# Editing a minibinder against an alpha-galactosidase NEW3 domain-containing protein

The target is an alpha-galactosidase NEW3 domain-containing protein from a Euryarchaeota archaeon.

Target sequence: MIRISTMFIPYKLVLSEKRPVALEISIKNTGAESRLTSILVEVPYELSLNAGGYVRRKEQRLGTLKPGETKKITFYIFPKPTTGPGDYEIVITAMEHLDDYTYVAGETTKTVTLKVV

Starting binder sequence: GGSGDEANYSPEQRAELRALRREYHRFDRRVGRELQQIYRDYRERVAQDGNPDEDFARKEREIDALERKYRREVDQFQDKFDAVRSRPP

Predicted starting complex, target first:
């Protein structure tokens, strides 16, 4: 029903640069019905979704996606002062809602790996 | 990349980095408790008499304010780690 595509820009996080990487997410409704849609991005403890270093889960509301419609969203993944090199799994969940965002009728999950050097 | 606690650091630098890491984890837990309170308040407002869209927007503003509240401290931790990491062994 929902297809998730991703790209890291740049493809790796270089700790010496002290800058985040962009995670571009494309969400496509491959179903026949319009769906109220949101996404949840989760990063491991060693990373953050904000410059402050403490947001590890972030929700983005996309509104209604029509059949065949694609929406692009960008999240920024930040290192912490304590982040070490390694491969880190980022979990992306697309949620389909019926009436409002508080009711989840379906989920699609994708896990991607960010290389940190 | 100055990311490792590896052979490039003296024993003194490694000890300092361990101490800084412990301080950072205590700070991180403190901020984490405030973040959890923001989420609890949000859930309570939605459950009580909610305007769910406004409650969500308020939660988002509170998280943004929390970032601004602690930005200087995060910068200070980064500077302290950088200072130890940049010293010759």
């Amino acid at each position: 029903m929902i297809r998730i595509s991703t790209m890291f820009i740049p493809y790796k996080l270089v700790l010496s640069e002290k800058r985040p990487v962009a995670l571009e997410i494309s969400i496509k409704n491959t179903g026949a019905e319009s769906r109220l849609t949101s996404i949840l991005v989760e990063v491991p403890y060693e990373l953050s979704l904000n410059a402050g270093g403490y947001v590890r889960r972030k929700e983005q509301r996309l509104g209604t996606l029509k059949p065949g419609e694609t929406k692009k969203i960008t999240f920024y993944i930040f290192p912490k002062p304590t982040t070490g090199p390694g491969d880190y799994e980022i979990v992306i969940t697309a949620m389909e809602h019926l009436d409002d965002y508080t009711y989840v009728a379906g989920e699609t999950t994708k896990t991607v790996t960010l290389k940190v050097v | 990349g100055g990311s490792g606690d590896e052979a490039n650091y003296s024993p003194e630098q490694r000890a300092e980095l361990r101490a800084l890491r412990r301080e950072y984890h205590r700070f991180d837990r403190r901020v984490g408790r405030e973040l959890q309170q923001i989420y609890r308040d949000y859930r309570e407002r939605v459950a009580q008499d909610g305007n769910p869209d406004e409650d969500f927007a308020r939660k988002e503003r509170e998280i943004d304010a929390l970032e601004r509240k602690y930005r200087r401290e995060v910068d200070q931790f980064q500077d302290k780690f950088d200072a130890v990491r940049s010293r010759p062994p």

All structures and outcomes here are computed predictions, not laboratory measurements.

Trial 1. The edit Y39→R replaces a tyrosine on the binder's first helix that only grazes target R57. Set against the starting design, the variant's predicted affinity comes out ahead. The new arginine makes a hydrogen bond to the backbone of target R57, while binder L66 loses a backbone hydrogen bond to target Y54 and binder E67 loses contacts with target N50 and A51. Arginine seems an odd partner for another arginine, but its long side chain can donate hydrogen bonds to a backbone, which probably explains the gain. This variant becomes the working design.

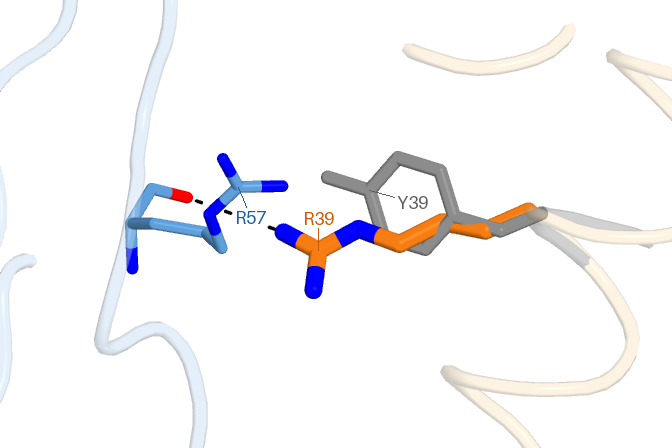
Y39→R beside target R57, with the old side chain in gray, the new one in orange and the target residue in blue. The close-ups each come from a single predicted structure, whose polar contacts are dashed; only those that persist from model to model count as bonds in the text.

Trial 2. On the binder's second helix, F56→A removes a ring that rests against target E59 and R61. The F56→A form is predicted to grip the target far less tightly than the working design. It cannot be placed on the target reliably, so there are no new contacts to interpret. A methyl group presumably cannot cover the stems of those long charged side chains as the ring does. F56 stays.

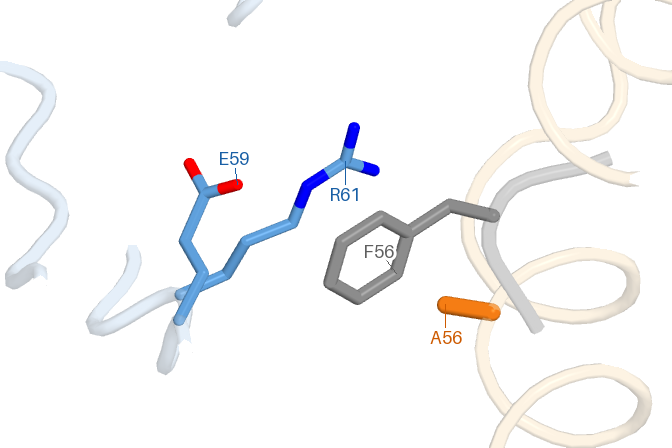
F56→A with target E59 and R61.

Trial 3. S3→Y changes a serine in the loop at the binder's N-terminus, where it makes faint contact with target P85. The predicted effect is that binding gets stronger than in the working design. The tyrosine lies against target L15, S16 and K18, and binder Q78 also reaches K18, though a salt bridge between binder D28 and target K80 is lost. The large ring appears to give a nearly idle position a useful surface to cover. The edit joins Y39→R in the working design.

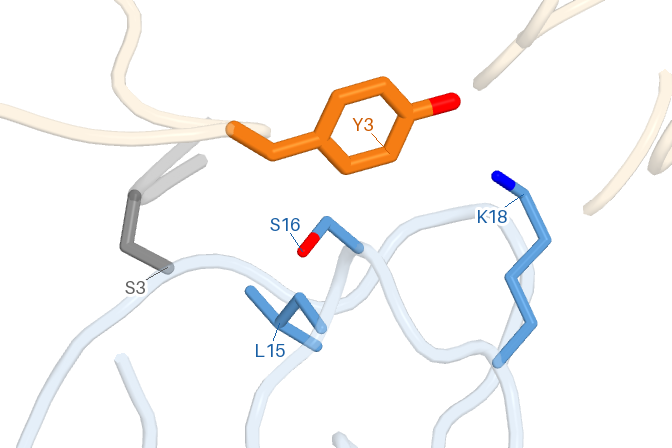
S3→Y with target L15, S16 and K18, the earlier binder overlaid on the new pose.

Trial 4. Q78→V puts a short, branched side chain on the second helix in place of a glutamine that touches target K18 and P81. Versus the working design, it is predicted to bind worse. The valine hardly reaches target P81, and neither it nor binder Y3 packs against target K18. Lost reach is a plausible cause, and valine's modest preference for helices may add to it. The edit is dropped.

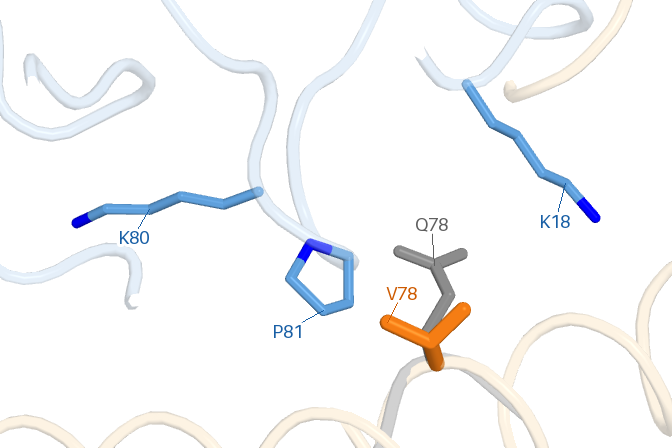
Q78→V with target K18, K80 and P81.

Trial 5. P52→V replaces a proline in the second helix that just brushes target R61. The variant's computed affinity comes out about even with the working design's. The valine settles against target T102, but that contact apparently adds little. The binder keeps P52.

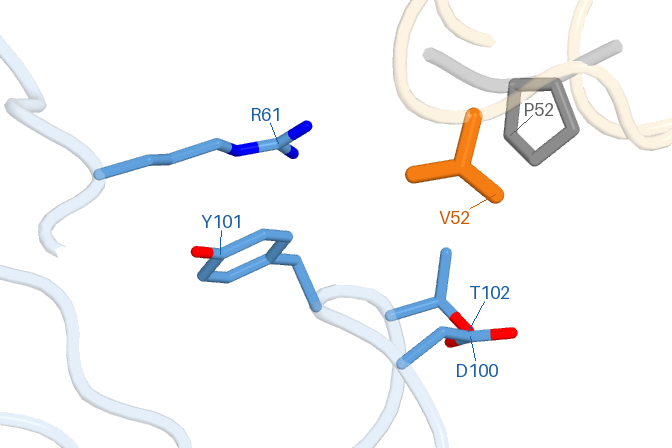
P52→V with target R61, D100, Y101 and T102.

Trial 6. F56→M swaps the binder's ring, which now rests on target R61, for a flexible hydrophobic chain. In the model, this form grips the target far less tightly than the working design. Methionine still touches target R61, and binder Y3 slips off target K18, changes that hardly explain so large a fall. Taken with the alanine result, this suggests that the position needs the broad, rigid face of a ring. F56 is retained.

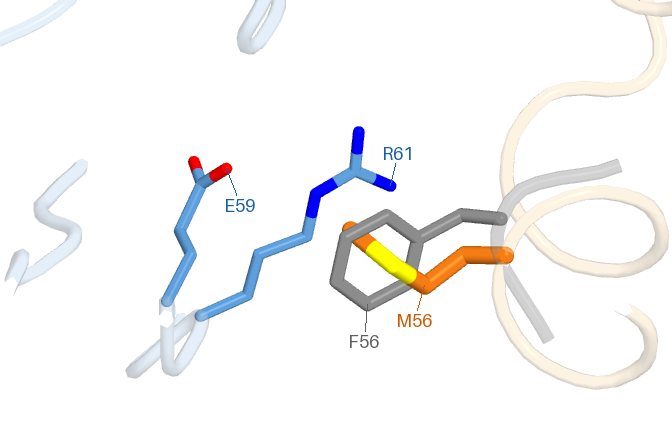
F56→M with target E59 and R61.

Trial 7. Y24→F takes the hydroxyl off a first-helix tyrosine that lies across target K80, P81 and T82. The expected effect is that binding gets weaker than in the working design. Phenylalanine touches the same residues, while binder E67 shifts its packing from target Y54 to N50. No hydrogen bond to the target is seen for the hydroxyl, so its role is uncertain, though it may suit this partly polar patch. The tyrosine stays.

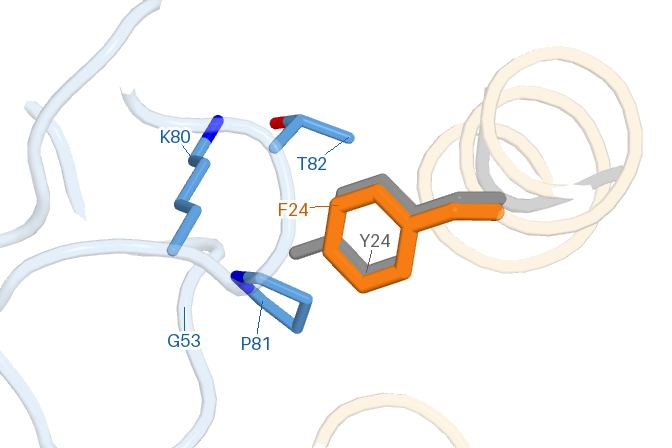
Y24→F with target G53, K80, P81 and T82.

Trial 8. F81→L changes a phenylalanine on the binder's second helix that covers target P81 and T82. Versus the working design, it binds far worse in the prediction. Leucine holds on to target P81 but misses T82. Other contacts shuffle: binder D28 regains its salt bridge with target K80, for instance, while binder Y3 loses target K18. The smaller side chain probably leaves this target loop poorly covered, and the edit is discarded.

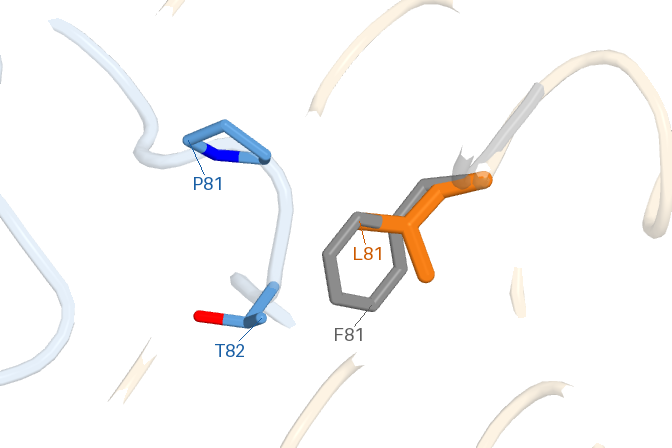
Binder F81→L with target P81 and T82.

Trial 9. L35→Y places an aromatic ring on the first helix, where leucine sits against target Y54. The modelled affinity comes out far behind that of the working design. The tyrosine touches both Y54 and V55 on the target, but binder R39 loses its hydrogen bond to the backbone of target R57, and binder Q78 leaves target P81. The extra bulk may nudge the binder out of position, so that a local gain costs better contacts elsewhere. L35 remains.

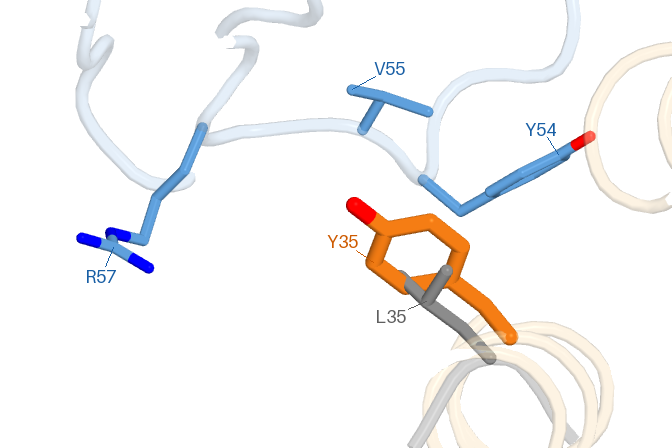
L35→Y with target Y54, V55 and R57.

Trial 10. One helical turn away, V31→M lengthens another binder side chain that meets target Y54. This form is expected to grip the target less tightly than the working design. Methionine still meets Y54, binder D28 gains a salt bridge with target K80, and binder F56 gains contact with target E59. These contacts do not explain the decline, although a long, flexible chain may fit less well here than a compact one. The edit is not kept.

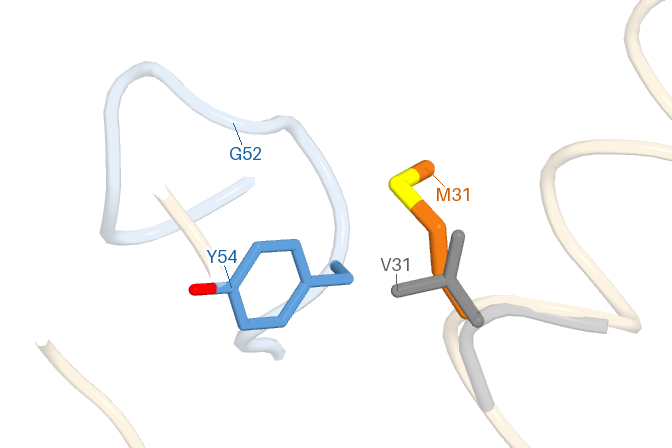
V31→M with target G52 and Y54.

Trial 11. V74→Y enlarges a second-helix residue that sits against target G52. The predicted effect is stronger binding than in the working design. The tyrosine spans target G52, G53 and P81. Glycines have no side chain, so they leave backbone open for a flat ring to lie on, and this ring likely fills space that valine could not. The working design now carries Y39→R + S3→Y + V74→Y.

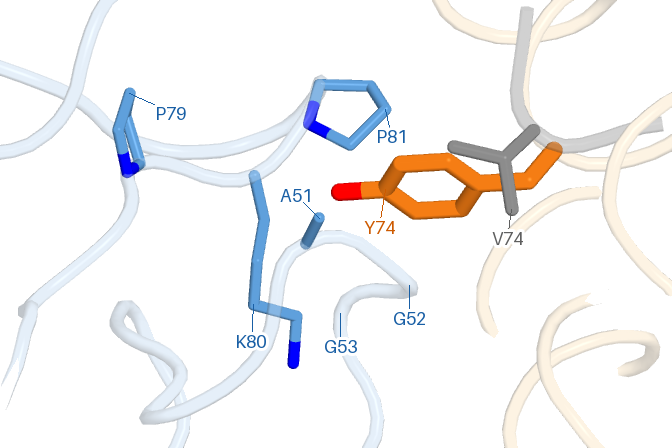
V74→Y with target A51, G52, G53, P79, K80 and P81.

Trial 12. Y24→Q exchanges the binder's ring over target K80, P81 and T82 for a polar amide. Versus the working design, it is computed to bind far worse. No trustworthy bound arrangement emerges. Since phenylalanine was less costly here, the ring probably does most of the work, with the hydroxyl adding something more. Y24 is kept.

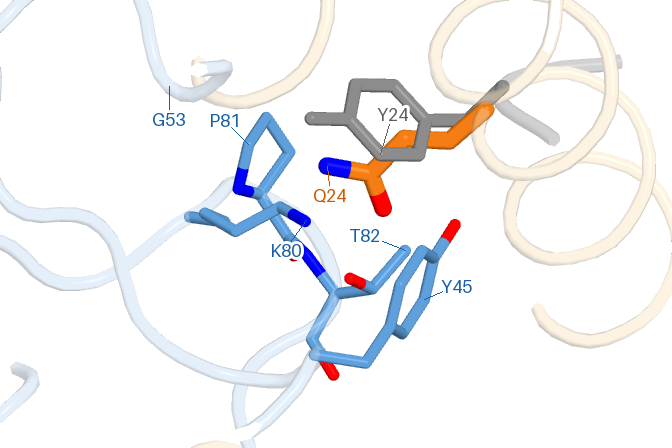
Y24→Q overlaid on the earlier design's pose, with target Y45, G53, K80, P81 and T82.

Trial 13. V31→I adds one carbon to the binder valine beside target Y54. Set against the working design, its predicted affinity comes out roughly even. Isoleucine keeps the contact with Y54. Unlike methionine, it branches close to the backbone as valine does, which may be why it is tolerated. The working design keeps V31.

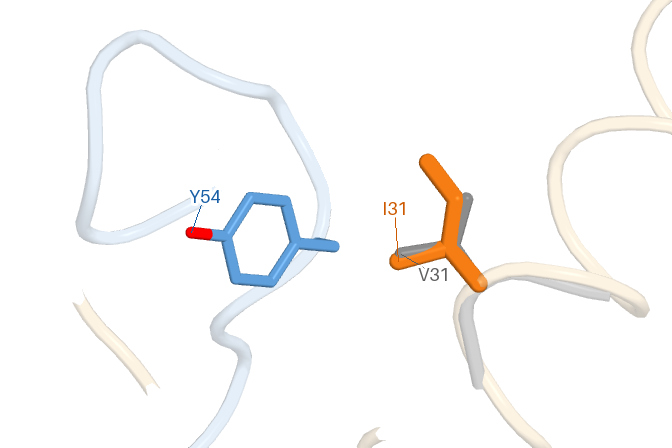
V31→I with target Y54.

Trial 14. Q78→R gives a positive charge to a binder position that now leans on target P81. This form is predicted to grip the target about as tightly as the working design. Arginine leans on the same proline. Alongside the valine result, that suggests length matters more here than charge. Q78 stays.

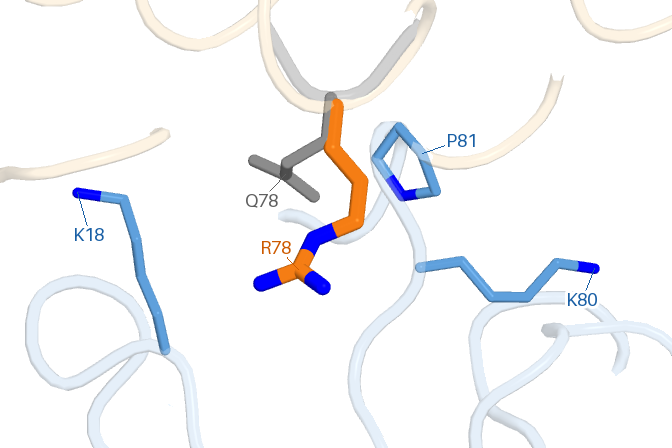
Q78→R with target K18, K80 and P81.

Trial 15. H25→F replaces a first-helix histidine that both packs against target Y45 and forms a hydrogen bond with it. In the model, binding gets neither clearly stronger nor clearly weaker than in the working design. Phenylalanine loses the hydrogen bond and only skims Y45. The histidine's contact may therefore be worth little, perhaps because binder D28 also bonds to that tyrosine. The edit is not adopted.

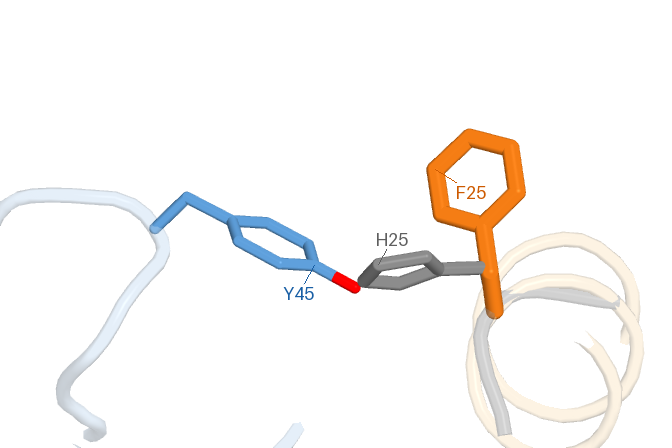
H25→F with target Y45.

Trial 16. D64→A removes a negative charge from a second-helix position that scarcely reaches target Y54. Versus the working design, it is predicted to bind about equally well. Alanine's contact with Y54 is just as marginal, while binder F56 picks up packing with target E59 and binder D82 with target K18. The position seems too peripheral to matter much, and D64 stays.

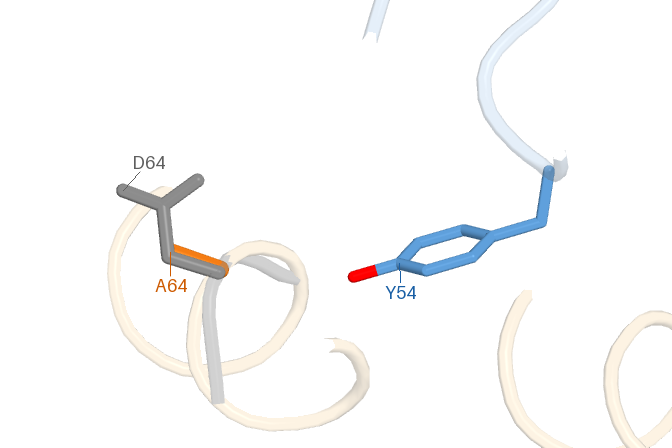
D64→A with target Y54.

The best design overall is S3→Y + Y39→R + V74→Y. It is predicted to bind far better than the starting design, and its interface is modelled with confidence.

Final binder sequence: GGYGDEANYSPEQRAELRALRREYHRFDRRVGRELQQIRRDYRERVAQDGNPDEDFARKEREIDALERKYRREYDQFQDKFDAVRSRPP

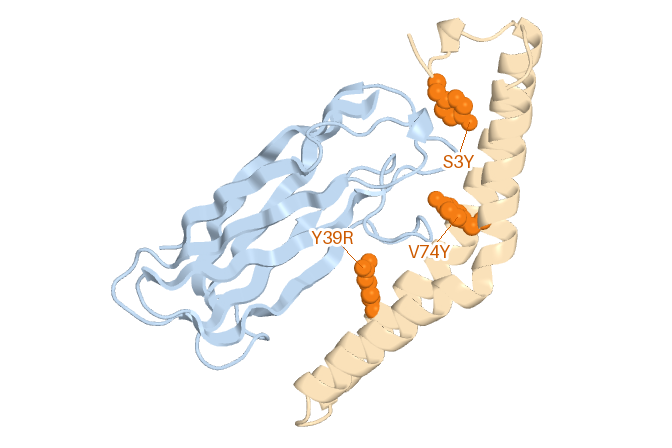
The final complex, with the target in pale blue, the binder in pale orange and the side chains that differ from the start as orange spheres.

Above all, the predictions favor aromatic rings laid across this target's surface. Binder Y24 and F81 cover the target loop around P81 and T82, binder Y74 links that loop to the target's G52 and G53, and binder F56 rests on target R61. They also favor extending side chains that otherwise fall short, with tyrosine at binder position 3 reaching target L15, S16 and K18, and arginine at 39 reaching the backbone of target R57.

Around target Y54, the preference is for compact aliphatic side chains: valine or isoleucine at binder position 31, and leucine at 35. Binder position 78 does best with a long side chain such as glutamine or arginine, while positions 25, 52 and 64 each tolerate the one substitution tried. The predictions argue against removing the binder's rings at 24, 56 or 81, dropping the hydroxyl at 24, shortening 78 to valine, or offering target Y54 a methionine at 31 or a tyrosine at 35.